# Mutations in a minibinder against a Hyphomonas SnoaL-like domain-containing protein

The target was a SnoaL-like domain-containing protein from Hyphomonas.

Target sequence: MPRVHSIPSAQPRMLAMVPHRTPEAVVRGRIDAWVDAWSSDACATDMEVLRPLMGKGTLNMMSDFGSDIALSDSFDTYQAIWMPVLRETFRSWQVAIASDVDIRASQSLASAAYFTLFEGETHEGTAMIQRQAVSAVWEIQDGEWRLVQEHTSVDSEGRMA

Starting binder sequence: MKYAIPAAFIVIAAVLKNAKDDDSEVEEDEVTAKWKRKGDKLHVTVKYKNSGKIEKFTIDISKDEGEYKDGKTPFTIRKPKK

Folding the sequences together gives this model.
């Protein structure tokens, strides 16, 4: 009676129908969470919603929006740079993904490249909108993918003589 | 640790807030910005206090929606709709 051996195809087909999350798919979900949290609703008084998404050790966060690049090596310095800028300038803001997200991942490290659209409304009601280029590195730490490096800059129009 | 801030956000918003002035100046912790108004164009000069670099650009305030594309920090500016 081959009941045990003659049913392996049903079990393998059931297992093959279960979704298998690639590292790229998991990292995409972390990127979506990061971008969604980058809003005045989530970060009204602080950026603590971002902290669980960031790496625990030394970070390399680069904000390239002018003549000088702002550098942050921790959540605390990242928040110290961005919270005053956002709150002083805008009464509301949000970020949305504005391109395909190119992710290349191994078991423990992933790079991502994509564009976002930042929109901030000033305290006077004027919208300031900017397309931004993002390059990021995510790393597994304690079983979770965490952001450890990011370079954000202005899209393509930043040509200088 | 030395931090440069993303001054473009602050400067452009401050210039737009005060755009009715013909000539004016804004000073923040990390930058000084001056502008001269010629009609609907604001000719802005920014000095970055940390690096000493100078950046010049023009903002056109004539339209409900326009683009600032001069310099390294382009923004699209949109006035509130009524």
């Amino acid at each position: 009676m081959p009941r045990v051996h003659s049913i392996p195809s049903a079990q393998p087909r059931m297992l093959a129908m279960v979704p298998h999350r690639t590292p790229e798919a998991v990292v995409r979900g972390r990127i979506d969470a990061w971008v969604d949290a980058w809003s005045s609703d989530a970060c009204a008084t602080d950026m603590e919603v971002l902290r669980p998404l960031m790496g625990k050790g030394t970070l390399n966060m680069m904000s390239d929006f002018g003549s000088d690049i702002a550098l942050s090596d921790s959540f605390d310095t990242y928040q110290a740079i961005w919270m005053p800028v956002l709150r002083e300038t805008f009464r509301s803001w949000q970020v949305a993904i504005a391109s395909d997200v190119d992710i290349r991942a191994s078991q423990s490290l992933a790079s991502a490249a994509y564009f976002t659209l930042f929109e901030g409304e000033t305290h006077e009601g004027t919208a300031m909108i900017q397309r931004q280029a993002v390059s990021a590195v995510w790393e597994i730490q304690d079983g979770e993918w965490r952001l450890v490096q990011e370079h954000t800059s202005v899209d393509s129009e930043g040509r200088m003589a | 640790m030395k931090y440069a801030i993303p001054a473009a956000f602050i400067v452009i918003a401050a210039v737009l807030k005060n755009a009715k002035d013909d000539d004016s100046e804004v000073e923040e912790d990390e930058v000084t910005a001056k502008w001269k108004r010629k009609g609907d164009k604001l000719h802005v000069t920014v000095k970055y206090k940390n690096s000493g670099k100078i950046e010049k650009f023009t903002i056109d305030i004539s339209k409900d929606e326009g683009e600032y594309k001069d310099g390294k920090t382009p923004f699209t500016i949109r006035k509130p709709k009524k």

All structures and binding outcomes described here were predicted by computation, and none was measured.

## F9Y

Binder F9, in the first helix, lay against target F65, W82, V85, F90 and F118. Replacing it with tyrosine made predicted affinity much lower than that of the starting design, the first incumbent. The mutant could not be placed reliably on the target. Tyrosine adds only a hydroxyl, which probably found too little room or no hydrogen-bond partner among these nonpolar side chains.

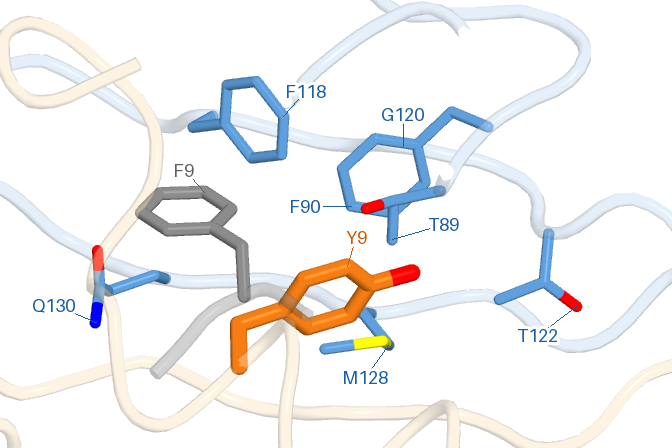
F9Y laid onto the earlier design's pose near target F90, F118 and M128, with the old side chain in gray, the new one in orange and target residues in blue. Here and below, any dashes link polar atoms that lie close in one sampled model; a bond that most other predictions lack is treated as absent in the text.

## K72E

Binder K72, in the fourth strand, had no consistent contact with the target. Reversing its charge was predicted to be harmless but brought no gain, so the incumbent stayed. Glutamate likewise found no lasting partner, which suggested that the charge here mattered little.

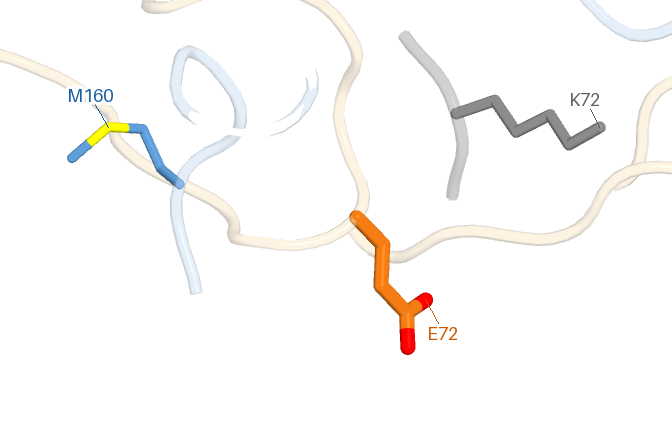
K72E near target M160, with the old binder laid onto the new pose.

## F75Y

Further along the same strand, binder F75 rested on target M128 and Q130. The mutation to tyrosine was predicted to be very harmful and was discarded. No dependable binding arrangement emerged. The added hydroxyl may have been crowded or costly to bury, even beside a polar glutamine.

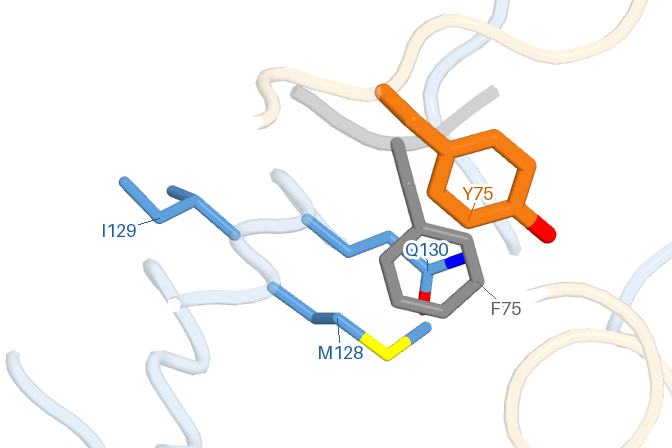
F75Y with target M128, I129 and Q130.

## R78Y

Binder R78 formed a salt bridge with target E119, shared a backbone hydrogen bond with target A127 and lay against target I129. With tyrosine in its place, predicted affinity was lower than the incumbent's, and the binder's placement became uncertain. Tyrosine retains the backbone groups but has no positive charge, so loss of the salt bridge was a likely cause.

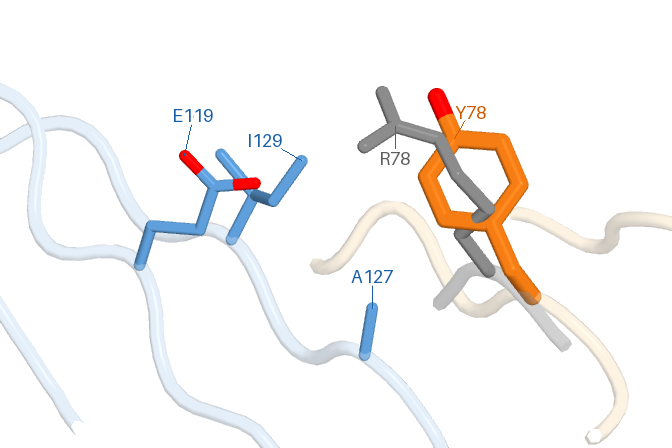
R78Y with target E119, A127 and I129.

## A4P

Binder A4, in the N-terminal loop, touched target D68. Proline at this position left predicted affinity about the same and was not adopted.

The binder shifted, bringing P4 against target F65 and W82. Binder K2 reached target D68, and binder I5 met target V85 and F90. In exchange, binder Y3, P6 and F9 lost contact with target T77, W82 and F65, respectively. The gains and losses apparently cancelled.

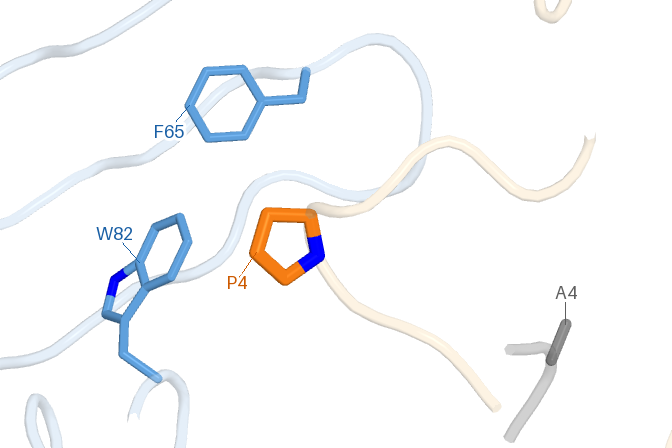
A4P with target F65 and W82, with the old binder laid onto the new pose.

## F75Q

This mutant put glutamine in place of binder F75, the ring that lay on target M128 and Q130. Predicted affinity was far lower, and the incumbent was retained. As with tyrosine, the model gave no trustworthy complex. One substitution had kept the ring and the other had removed it, but both added polarity, suggesting that the site preferred a wholly nonpolar side chain.

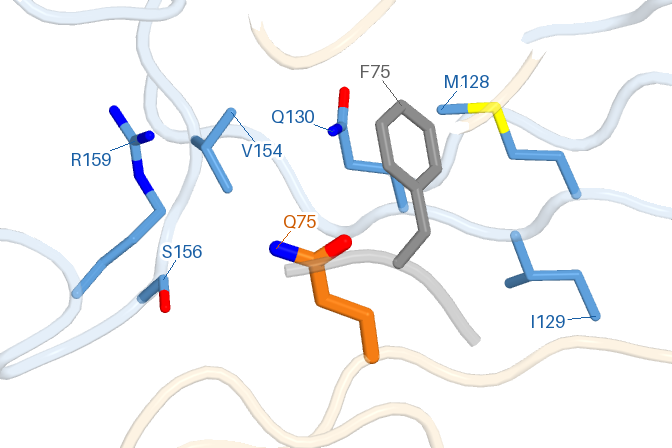
F75Q with target M128, Q130, V154 and neighboring residues.

## I77V

Binder I77, in the fourth strand, contacted target M128. Shortening it to valine was predicted to be very helpful, and this mutant became the incumbent.

V77 only grazed target T126 and A127, and the binder moved. Binder I5 settled against target V85, T89 and F90, while binder Y3, P6 and F9 parted from target T77, W82 and F65, respectively. Valine keeps the branched shape that suits a strand, and its smaller size may have let the binder seat more comfortably. A4P had caused similar contact changes without a gain, however, so those changes alone did not explain the result.

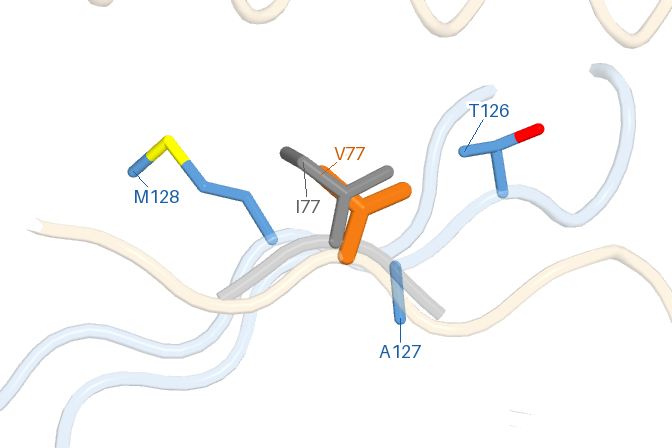
I77V with target T126, A127 and M128.

## T76I

Binder T76 lay against target I129 and was hydrogen-bonded to it, backbone to backbone. Introducing isoleucine into the I77V incumbent was predicted to be harmless, with no clear benefit, and the mutation was not kept. I76 preserved both interactions, and binder A4 gained a contact with target F65. Both threonine and isoleucine favor strands, and the backbone pairing probably mattered more than side-chain polarity.

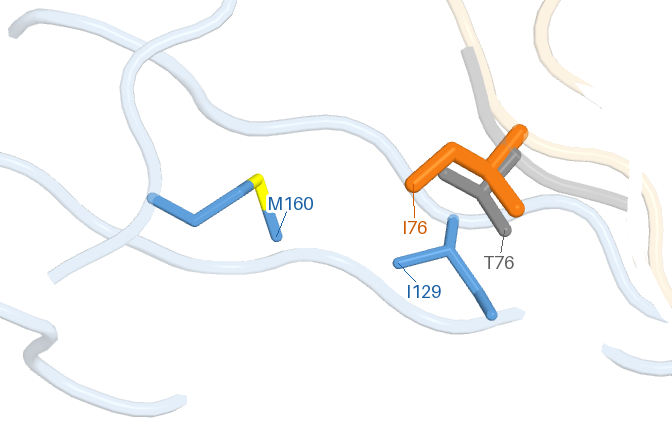
T76I with target I129 and M160.

## M1N

The binder's first residue, M1, made no persistent contact with the target. Changing it to asparagine gave a much lower predicted affinity than the incumbent's.

N1 made no such contact either, but the binder was repositioned. Binder I5 left target V85, T89 and F90, binder P6 returned to target W82, and binder F9 met target V85 and F118. Any effect was presumably indirect, and the contacts did not account for its size.

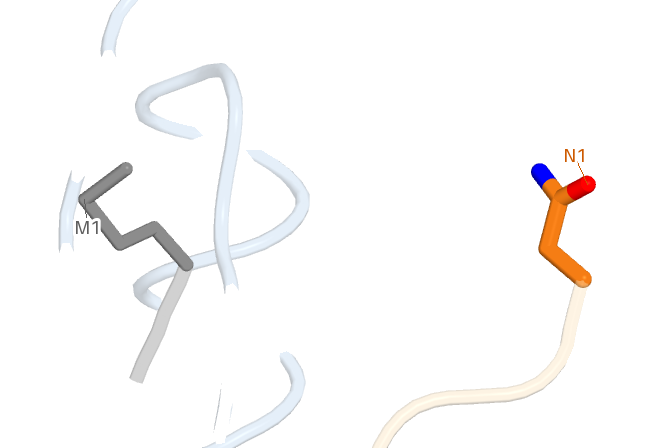
M1N with the old binder laid onto the new pose and no target residue close enough to be drawn.

## F9W

In the I77V incumbent, binder F9 sat against target F90, T122, T126, A127 and M128. Tryptophan here was predicted to be strongly harmful and was rejected. The mutant had no well-defined position on the target. Like tyrosine, tryptophan is larger than phenylalanine and carries a polar group, and either feature could have disrupted a close fit.

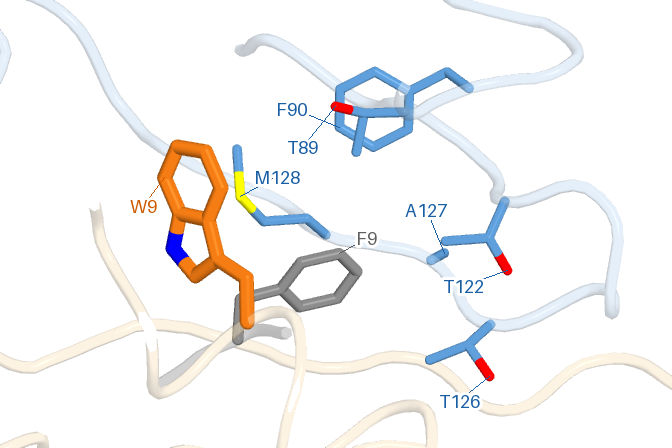
F9W laid onto the earlier design's pose, with target F90, T122, M128 and neighboring residues.

## F9Y with I77V

Tyrosine was next tested at binder position 9 in the I77V incumbent, where phenylalanine touched target F90, T122 and T126 through M128. Predicted affinity again fell steeply, leaving the incumbent in place. No reliable complex was obtained. Tyrosine had now been disfavored in both arrangements, supporting the inference that this position tolerated little added bulk or polarity.

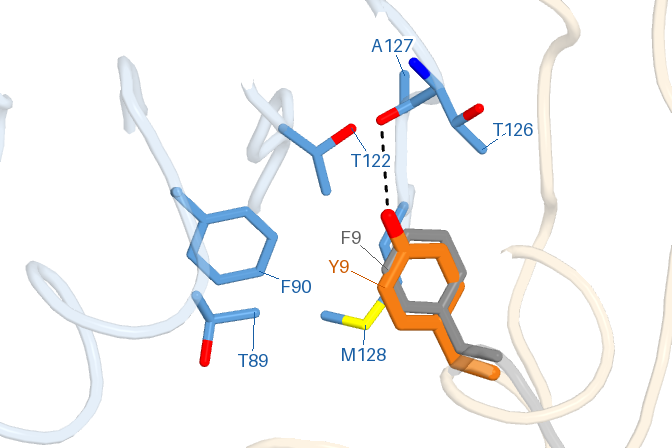
F9Y with target F90, T122, T126, A127 and M128.

## E25D

Binder E25 lay in a loop and had no stable contact with the target. With the shorter aspartate, predicted affinity was higher, and the mutant carrying both I77V and E25D became the incumbent.

D25 did not engage the target either, yet the binder moved again. Binder A8 and F9 gained target F65, binder P6 exchanged target M128 for W82, and binder I5 lost target T89 and F90. Closer engagement of these aromatic target residues may have helped, but M1N had shared part of this shift with the opposite outcome. The cause remained unclear.

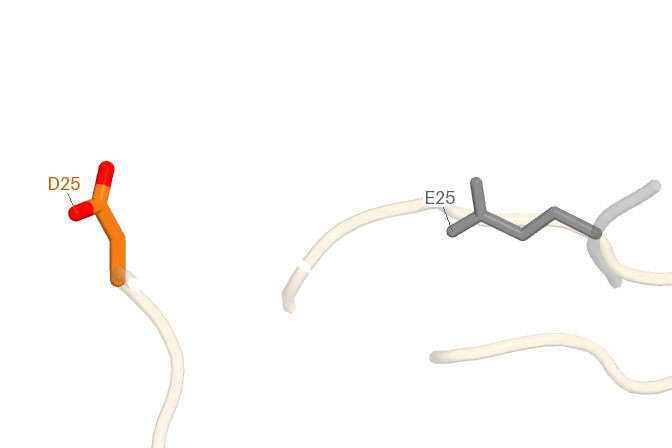
E25D with the old binder laid onto the new pose and no target residue close enough to be drawn.

## I12K

Binder I12, in the first helix, lay against target M128. Lysine at this position was predicted to be harmful relative to the new incumbent and was not carried forward.

K12 still touched target M128 and added a hydrogen bond to target Q130. Binder P6 and L16 also gained target A70 and F90, respectively. However, binder K69 lost its backbone hydrogen bonds to target S67 and D68, and binder D70 lost its bond to target S67. Those losses, together with placing a charge beside a nonpolar contact, probably outweighed the additions.

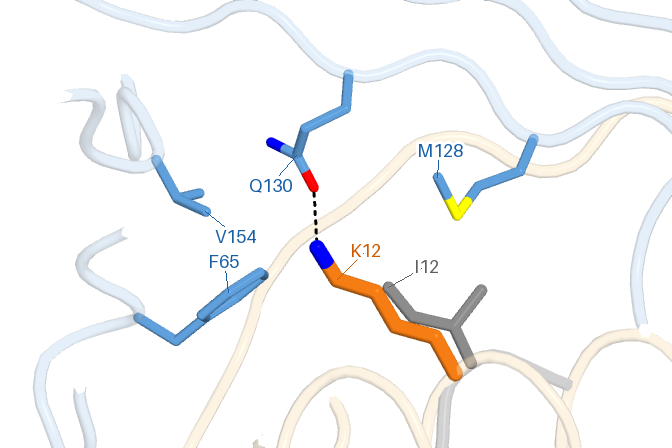
I12K with target F65, M128, Q130 and V154.

## P80D

Binder P80, in the loop after the fourth strand, rested on target G125 and T126. Aspartate made predicted affinity much lower, so the incumbent stood. The mutant's position on the target could not be established. Removing the proline ring probably cost a compact contact and loosened the backbone, and nearby acidic target residues may have added repulsion.

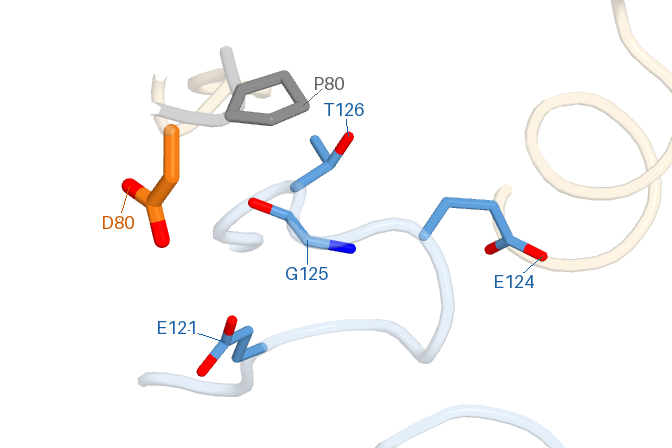
P80D with target E121, E124, G125 and T126.

## P80I

Isoleucine was also tried in place of binder P80, against target G125 and T126. This mutation was predicted to be severely harmful and was dropped. Again there was no credible arrangement of the complex. Because a nonpolar replacement fared poorly as well, charge alone could not explain the sensitivity of this position. Proline's shape or backbone constraint was the likelier requirement.

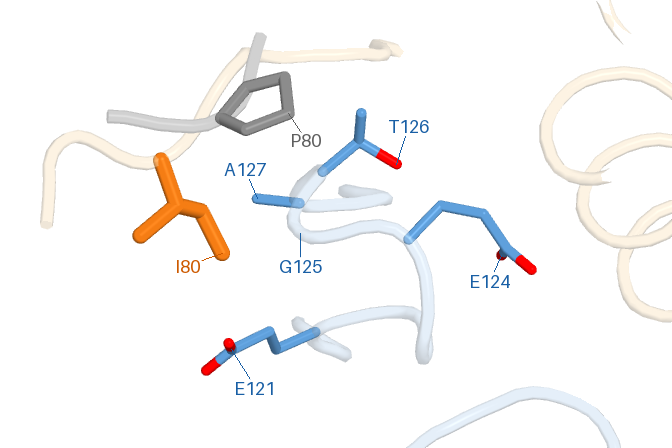
P80I with target G125, T126 and the nearby E121, E124 and A127.

## Final design

The best design carried I77V and E25D. Its predicted affinity was far higher than that of the starting binder, and its interface was modelled with confidence.

Final binder sequence: MKYAIPAAFIVIAAVLKNAKDDDSDVEEDEVTAKWKRKGDKLHVTVKYKNSGKIEKFTIDISKDEGEYKDGKTPFTVRKPKK

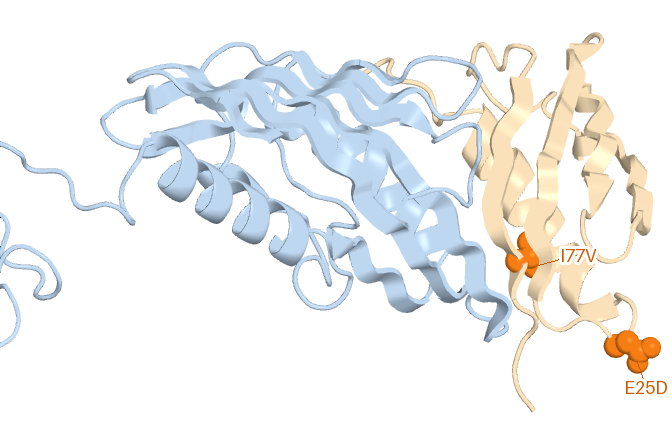
The whole final complex, with the target in pale blue, the binder in pale orange and the side chains that differ from the start as orange spheres.

## What the predictions favored against this target

The predictions favored a binder strand paired with the target strand spanning A127 to Q130. Binder T76 and R78 supplied backbone hydrogen bonds, and binder residues 68 to 74 added further bonds to target F65 through D68 and to Q130. Along the binder strand, the preferred side chains were phenylalanine at 75 against target M128 and Q130, threonine or isoleucine at 76, valine over isoleucine at 77, and arginine at 78 to pair with target E119. Proline at binder position 80 covered target G125 and T126.

The binder's N-terminal loop and first helix supplied a largely nonpolar surface. Binder Y3, I5, P6, A8 and F9 covered target F65, T77, I81, W82 and V85, while binder I12 and L16 met target M128. Phenylalanine was preferred at position 9 and isoleucine over lysine at 12. Methionine at 1 and aspartate at 25 were also favored, for reasons the contacts did not reveal.

The changes to avoid, on these predictions, were larger or more polar rings at binder position 9, polar groups at 75, a positive charge at 12, loss of the arginine at 78 and replacement of the proline at 80.